# Variants of an antibody Fv against a Pseudonocardia ACT domain-containing protein

The target is an ACT domain-containing protein from Pseudonocardia: MTAALLPAPTAPDVPEMPDHMSVTVAVTGGLDGVQRVVTLLRGRGYPVRGLTADLADDDTGALGVRLPLTAEEAELLVARLHRLPAVLHATVG

The starting Fv, with VH and VL each numbered sequentially: VH: QVQLVQSGAEVKKPGASVKVSCKAFGYTFTDDYIHWVRQAPGQGLEWVGWIQPENGDTNYAQKFQGRVTMTRDTSISTAYMELSRLRSDDTAVYYCARGRYYEGFFSIWGQGTMVTVSS VL: DIQMTQSPSSVSASVGDRVTIACRASESVDNEVNWYQQRPGKAPQLLIYAASFLRSGVPSRFSGSGSGTDFTLTINSLQPEDFATYYCQQDYRWPSTFGGGTKLEIK

All structures and binding outcomes here are computational predictions, and none has been measured.

1. VH Glu103Ser with VL Asn31Ile ranks about level with the starting design, which remains the parent. Serine takes an acid in CDR-H3 away from the like-charged target Glu73 but finds no stable partner. In CDR-L1, isoleucine lies against target Arg83 without asparagine's hydrogen bond, and VL Asp30 gains a salt bridge to that arginine. Meanwhile VH Tyr102 loses hydrogen bonds to target Arg44 and Glu73, so gains and losses may cancel.

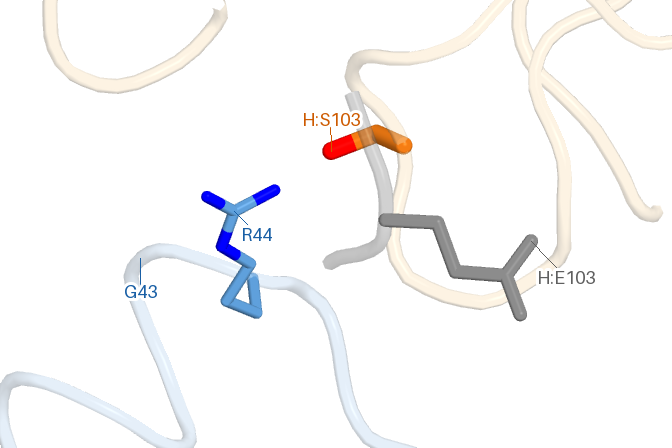
VH Glu103Ser near target Gly43 and Arg44, with the parent overlaid on the mutant's pose, the old side chain gray, the new one orange and target residues blue. Only one of the repeated predictions is pictured each time, with dashes for its possible hydrogen bonds; only those that persist from model to model count as bonds in the text.

2. VH Tyr101Phe leaves predicted binding essentially unchanged and is not kept. Without its hydroxyl, the ring moves from target Arg44 to the nonpolar Pro47 and Leu69. VH Glu103 trades its proximity to target Glu73 for salt bridges with Arg44 and Arg80. That looks helpful, but VH Tyr102 gives up backbone hydrogen bonds to the same arginines, perhaps offsetting the benefit.

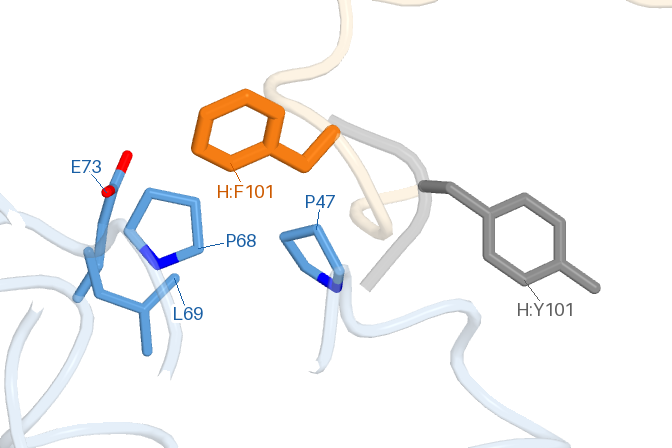
VH Tyr101Phe near target Pro47, Pro68, Leu69 and Glu73, with the parent overlaid on the mutant's pose.

3. With VL Asp91Thr, predicted binding is weaker. The parent's aspartate, in CDR-L3, forms a salt bridge with target Arg44, which a neutral threonine cannot replace. The missing charge is the likely cause, although the mutant cannot be placed on the target reliably enough to read its contacts.

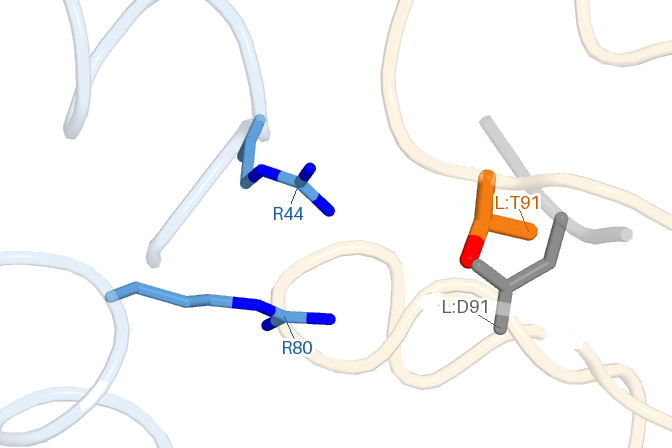
VL Asp91Thr with target Arg44 and Arg80.

4. VH Tyr102Leu is predicted to boost binding greatly, and this mutant becomes the parent. Tyrosine spreads across target Arg44, Gly45, Tyr46, Pro47, Leu69 and Glu73, whereas leucine only grazes Gly43, Arg44 and Gly45. Its neighbours rearrange: VH Tyr101 moves from target Arg44 onto Pro47, and VH Glu103 leaves target Glu73 to pair with Arg44 and Arg80. The large ring, for all its contacts, probably keeps the rest of CDR-H3 from settling into a better fit.

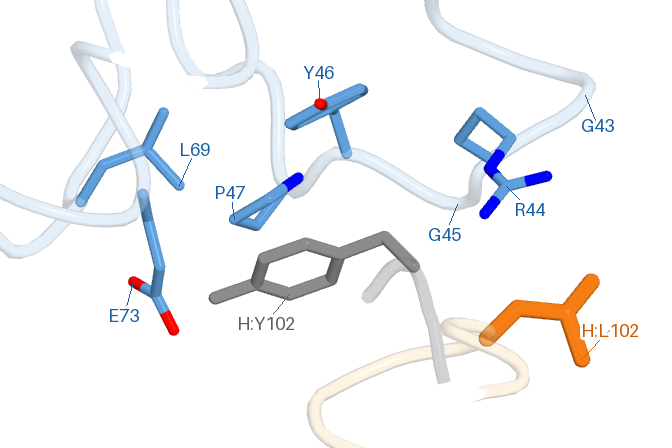
VH Tyr102Leu beside target Gly43 through Pro47, Leu69 and Glu73.

5. The combination of VH Leu102Gln and VL Tyr49Arg ranks far lower than the new parent. Glutamine makes the side chain near target Gly43 to Gly45 polar, and arginine replaces a framework ring resting on target Leu76. A positive charge seems a poor partner for that leucine, but the modelled complex is uncertain and the two edits cannot be separated.

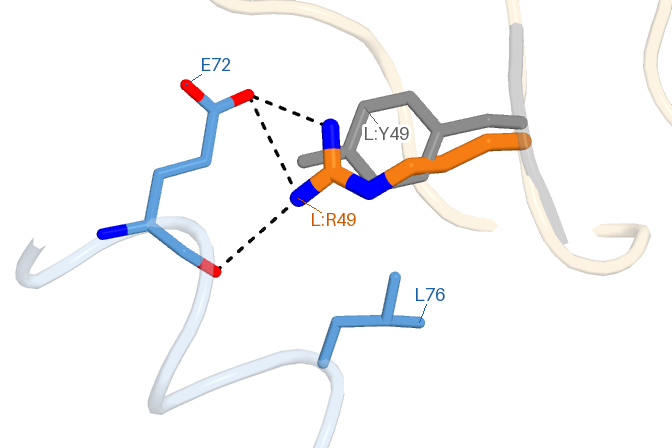
VL Tyr49Arg with target Glu72 and Leu76.

6. VH Glu103Ser, now on its own, is strongly disfavored by the calculation. In this parent the glutamate pairs with target Arg44 and Arg80, and with serine no dependable binding geometry emerges. The same edit is tolerated in the first mutant, where it accompanies a VL edit and removes a glutamate lying beside target Glu73. The acid's value appears to depend on where the loop holds it.

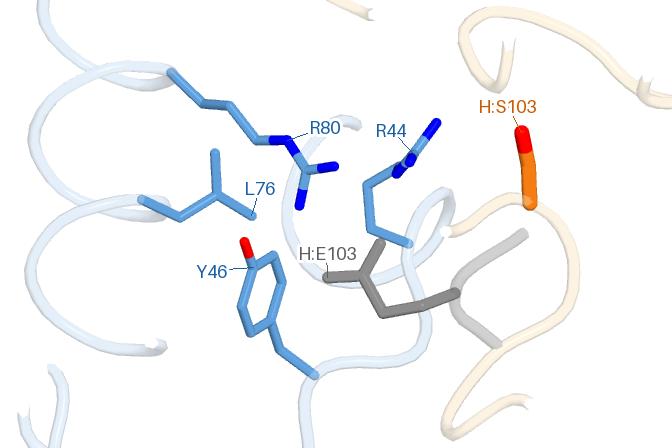
VH Glu103Ser overlaid on the parent's pose, with target Arg44, Tyr46, Leu76 and Arg80.

7. When VH Arg100Lys is paired with VL Asp91Asn, predicted binding is much weaker. In the parent, VH Arg100 forms a salt bridge with target Glu73, and VL Asp91 holds target Arg44 through a salt bridge and a backbone hydrogen bond. Lysine keeps its charge while asparagine is neutral, which casts suspicion on the VL edit. With no trustworthy structure for the mutant, however, either could be responsible.

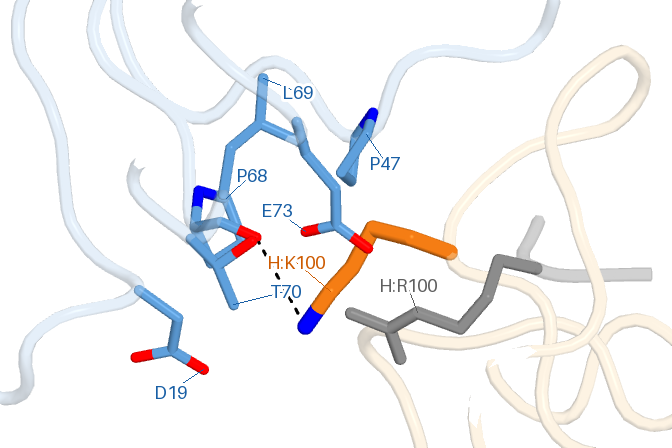
VH Arg100Lys with target Asp19, Pro47, Pro68, Leu69, Thr70 and Glu73.

8. VL Asp91Pro is predicted to diminish binding sharply. Proline removes the carboxylate that pairs with target Arg44 and constrains the backbone where the parent hydrogen-bonds to that residue. The mutant's own contacts are unresolved, but threonine, asparagine and proline all appear in lower-ranking mutants, consistent with a need for negative charge here.

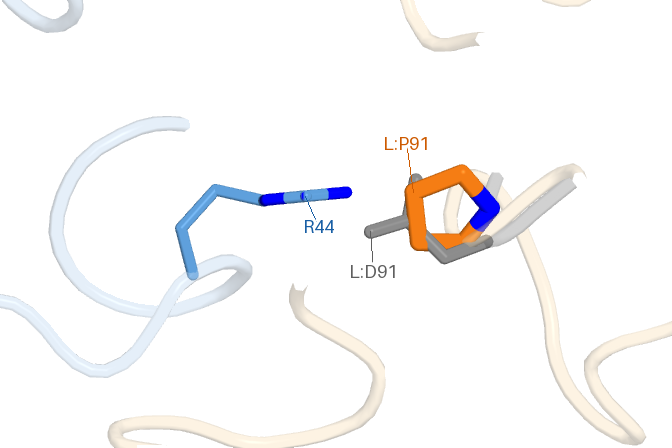
VL Asp91Pro overlaid on the parent's pose, with target Arg44.

9. VH Leu102Tyr together with VH Glu103Asn ranks far below the parent. The pair restores the bulky ring and puts a neutral amide in place of the acid facing target Arg44 and Arg80. The calculation settles on no convincing complex. Given mutants 4 and 6, both edits plausibly contribute.

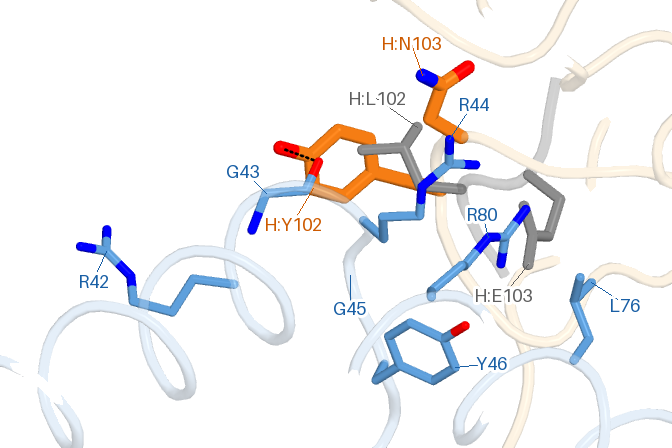
VH Leu102Tyr and Glu103Asn with target Arg42 through Tyr46, Leu76 and Arg80.

10. VH Tyr101Arg is heavily disfavored by the calculation. The parent's tyrosine lies against target Pro47, Leu69 and Glu73 and hydrogen-bonds to the backbone of Pro68. Arginine might seem a natural partner for Glu73, yet the mutant has no well-defined placement. A flexible, charged side chain is probably a poor substitute for a flat ring on this largely nonpolar patch.

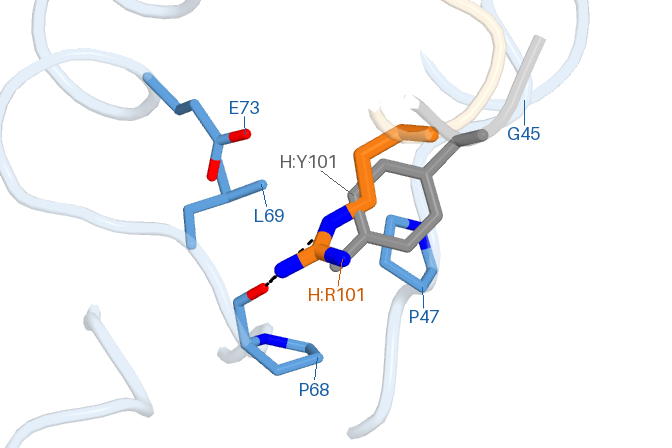
VH Tyr101Arg with target Gly45, Pro47, Pro68, Leu69 and Glu73.

11. With VH Tyr101Phe and VH Glu103Asp, predicted binding is stronger, and both edits pass into the parent. Phenylalanine gives up the hydrogen bond to target Pro68 but adds Gly45 and Tyr46 to the surface the ring covers. The shorter acid retains the salt bridges to target Arg44 and Arg80. VH Leu102 now sits against target Arg44 and Gly45, with a hydrogen bond between its main chain and that of Arg44. The loop seems to seat more closely, though neither edit can be credited alone.

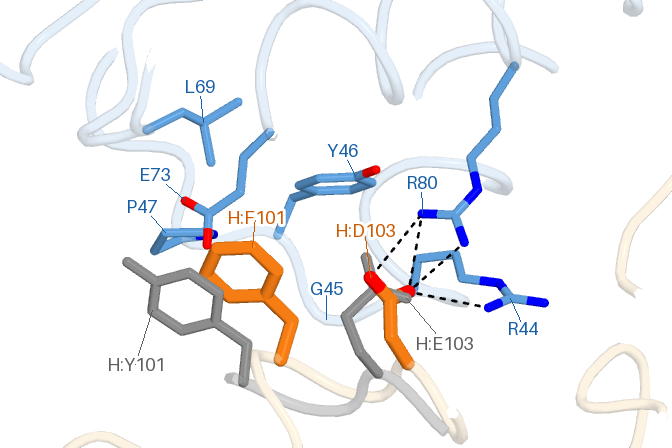
VH Tyr101Phe and Glu103Asp with target Arg44 through Pro47, Leu69, Glu73 and Arg80.

12. VH Arg100Asp ranks much lower than this parent. The edit reverses the charge of the residue that pairs with target Glu73, presumably turning attraction into repulsion, although the mutant's geometry is too uncertain to show it. Acids suit the positions facing the target's arginines, but this part of CDR-H3 faces a glutamate.

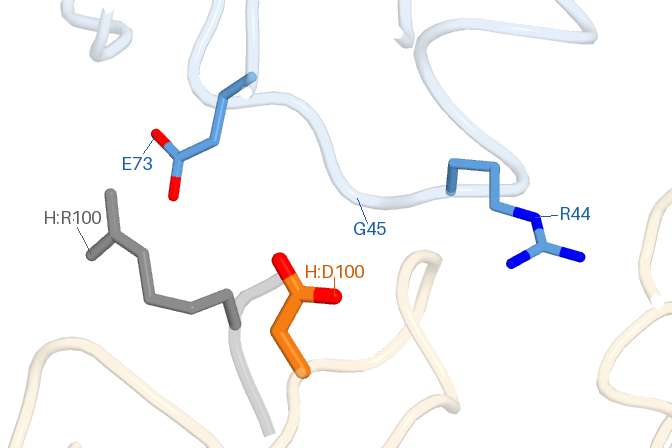
VH Arg100Asp overlaid on the parent's pose, with target Arg44, Gly45 and Glu73.

13. VH Leu102Phe is predicted to diminish binding greatly. Where leucine stays by target Arg44 and Gly45, phenylalanine reaches across to Tyr46, Pro47, Leu69 and Glu73, and makes backbone hydrogen bonds to Arg44 and Arg80. VH Phe101 in turn loses its hold on target Tyr46, Pro47 and Leu69. The adjacent rings appear to compete for one patch, which is better filled from VH position 101.

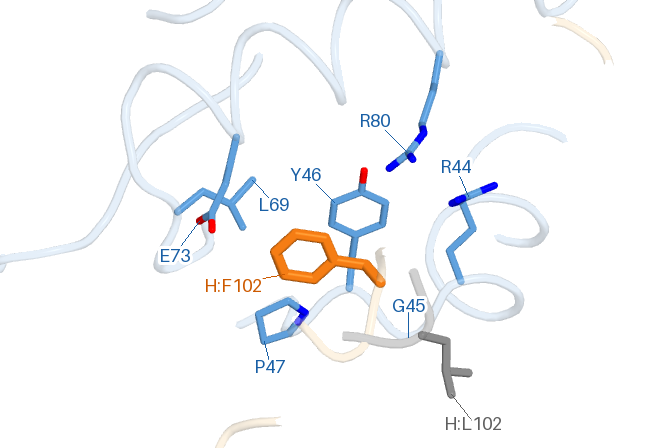
VH Leu102Phe with target Arg44 through Pro47, Leu69, Glu73 and Arg80.

14. VH Phe101Leu plus VH Leu102Pro gives far weaker predicted binding. Leucine offers less surface than the ring spanning target Gly45 to Pro47, Leu69 and Glu73. Proline stiffens the loop and removes an amide hydrogen at the residue whose main chain bonds to target Arg44. Either could unseat CDR-H3, and there is no reliable model of the complex to distinguish them.

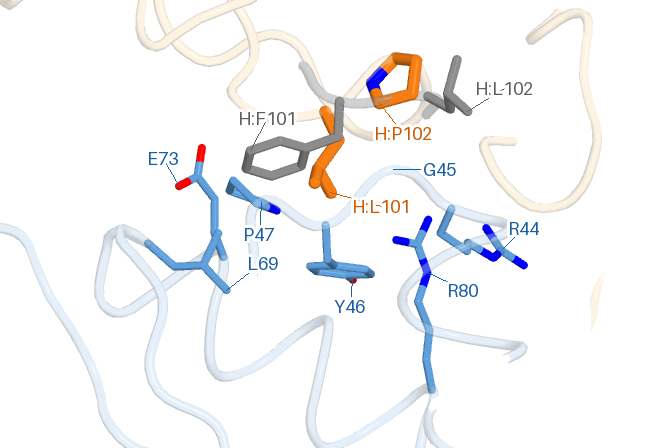
VH Phe101Leu and Leu102Pro with target Arg44 through Pro47, Leu69, Glu73 and Arg80.

15. VL Asp30Trp is strongly disfavored by the calculation. In the parent, this CDR-L1 aspartate forms a salt bridge with target Arg83. Tryptophan leans against the same arginine, but the charge pairing is gone and the Fv shifts on the target. Aromatic contact seems unable to replace the acid, and the added bulk may also matter.

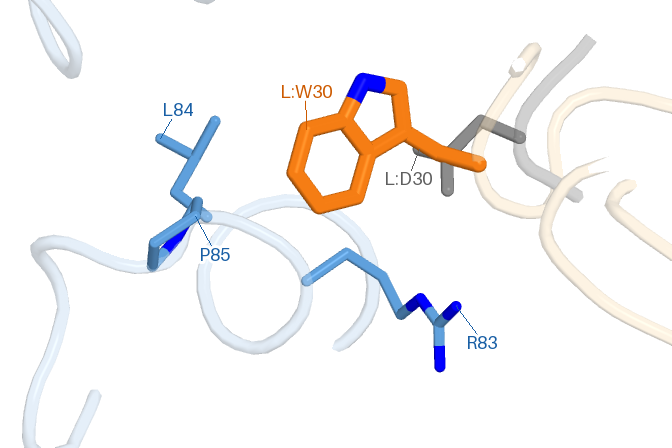
VL Asp30Trp with target Arg83, Leu84 and Pro85.

16. VL Tyr49His ranks far lower than the parent. Both side chains rest on target Leu76, so the contacts alone do not explain the drop. One possibility is that the smaller, more polar imidazole covers this helical leucine less well than tyrosine does.

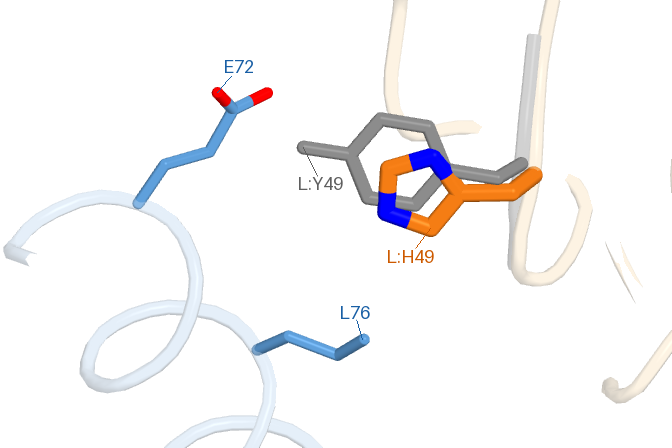
VL Tyr49His with target Glu72 and Leu76.

17. VL Asn31Ile is predicted to boost binding and joins the parent. Old and new side chains both lie against target Arg83, and isoleucine may better suit the arginine's aliphatic stem. The edit also appears in the first mutant, which gains nothing overall. There it comes with VH Glu103Ser and costs a hydrogen bond to target Arg83, whereas the asparagine replaced here has no such bond to lose.

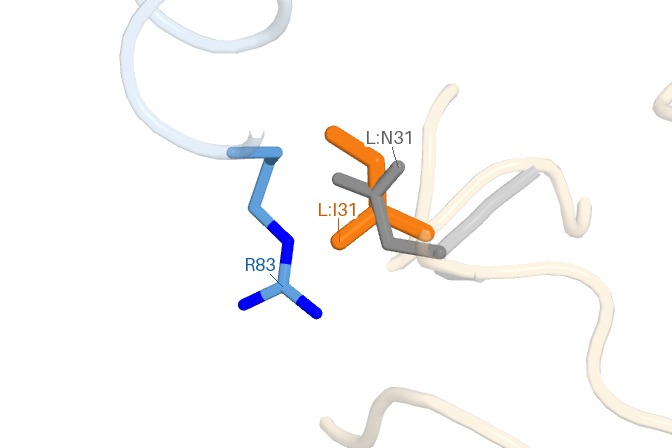
VL Asn31Ile with target Arg83.

18. With VH Leu102Tyr, predicted binding is much weaker, so leucine stays. Tyrosine extends over target Tyr46, Pro47 and Leu69 and hydrogen-bonds to Glu73, while VH Phe101 leaves that patch and meets target Arg44. This closely resembles mutant 13, suggesting that the trouble lies in the ring's bulk and that the hydroxyl's extra bond cannot compensate.

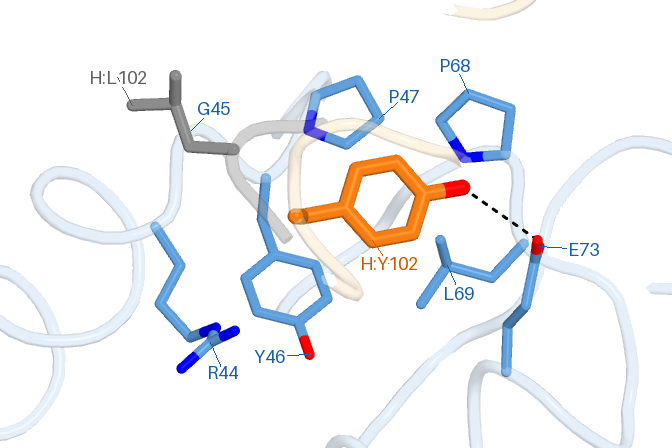
VH Leu102Tyr with target Arg44 through Pro47, Pro68, Leu69 and Glu73.

The best design of the series is mutant 17, which carries VH Tyr101Phe, Tyr102Leu and Glu103Asp with VL Asn31Ile. It ranks far higher than the starting Fv, and its interface is predicted with confidence.

Its sequence: VH: QVQLVQSGAEVKKPGASVKVSCKAFGYTFTDDYIHWVRQAPGQGLEWVGWIQPENGDTNYAQKFQGRVTMTRDTSISTAYMELSRLRSDDTAVYYCARGRFLDGFFSIWGQGTMVTVSS VL: DIQMTQSPSSVSASVGDRVTIACRASESVDIEVNWYQQRPGKAPQLLIYAASFLRSGVPSRFSGSGSGTDFTLTINSLQPEDFATYYCQQDYRWPSTFGGGTKLEIK

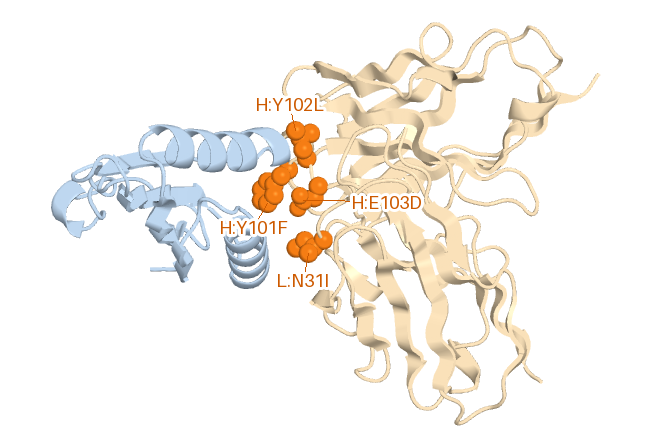
The whole final complex, with the target pale blue, the Fv pale orange and side chains that differ from the start as orange spheres.

Against this target, the predictions favor a binder that matches charge locally. Target Arg44 and Arg80 take the acids VH Asp103 and VL Glu32, with VL Asp91 also holding Arg44. Target Arg83 takes VL Asp30, with the nonpolar VL Ile31 alongside, while target Glu73 calls for a positive partner, VH Arg100.

The nonpolar surfaces favor aromatic rings. VH Phe101 covers the target loop patch around Pro47 and Leu69, and VH Phe105, VL Tyr49 and VL Phe53 gather on the helix at target Leu76, though of those three only VL Tyr49 is varied here. At VH position 102 the preferred residue is leucine, which lies along target Arg44 and Gly45 and leaves room for its neighbour.

The calculations argue against neutralizing the paired acids, reversing the charge at VH position 100, or replacing the rings at VH position 101 and VL position 49 with polar or charged side chains. They also disfavor an aromatic residue at VH position 102, where extensive contacts appear to come at the expense of the rest of the loop.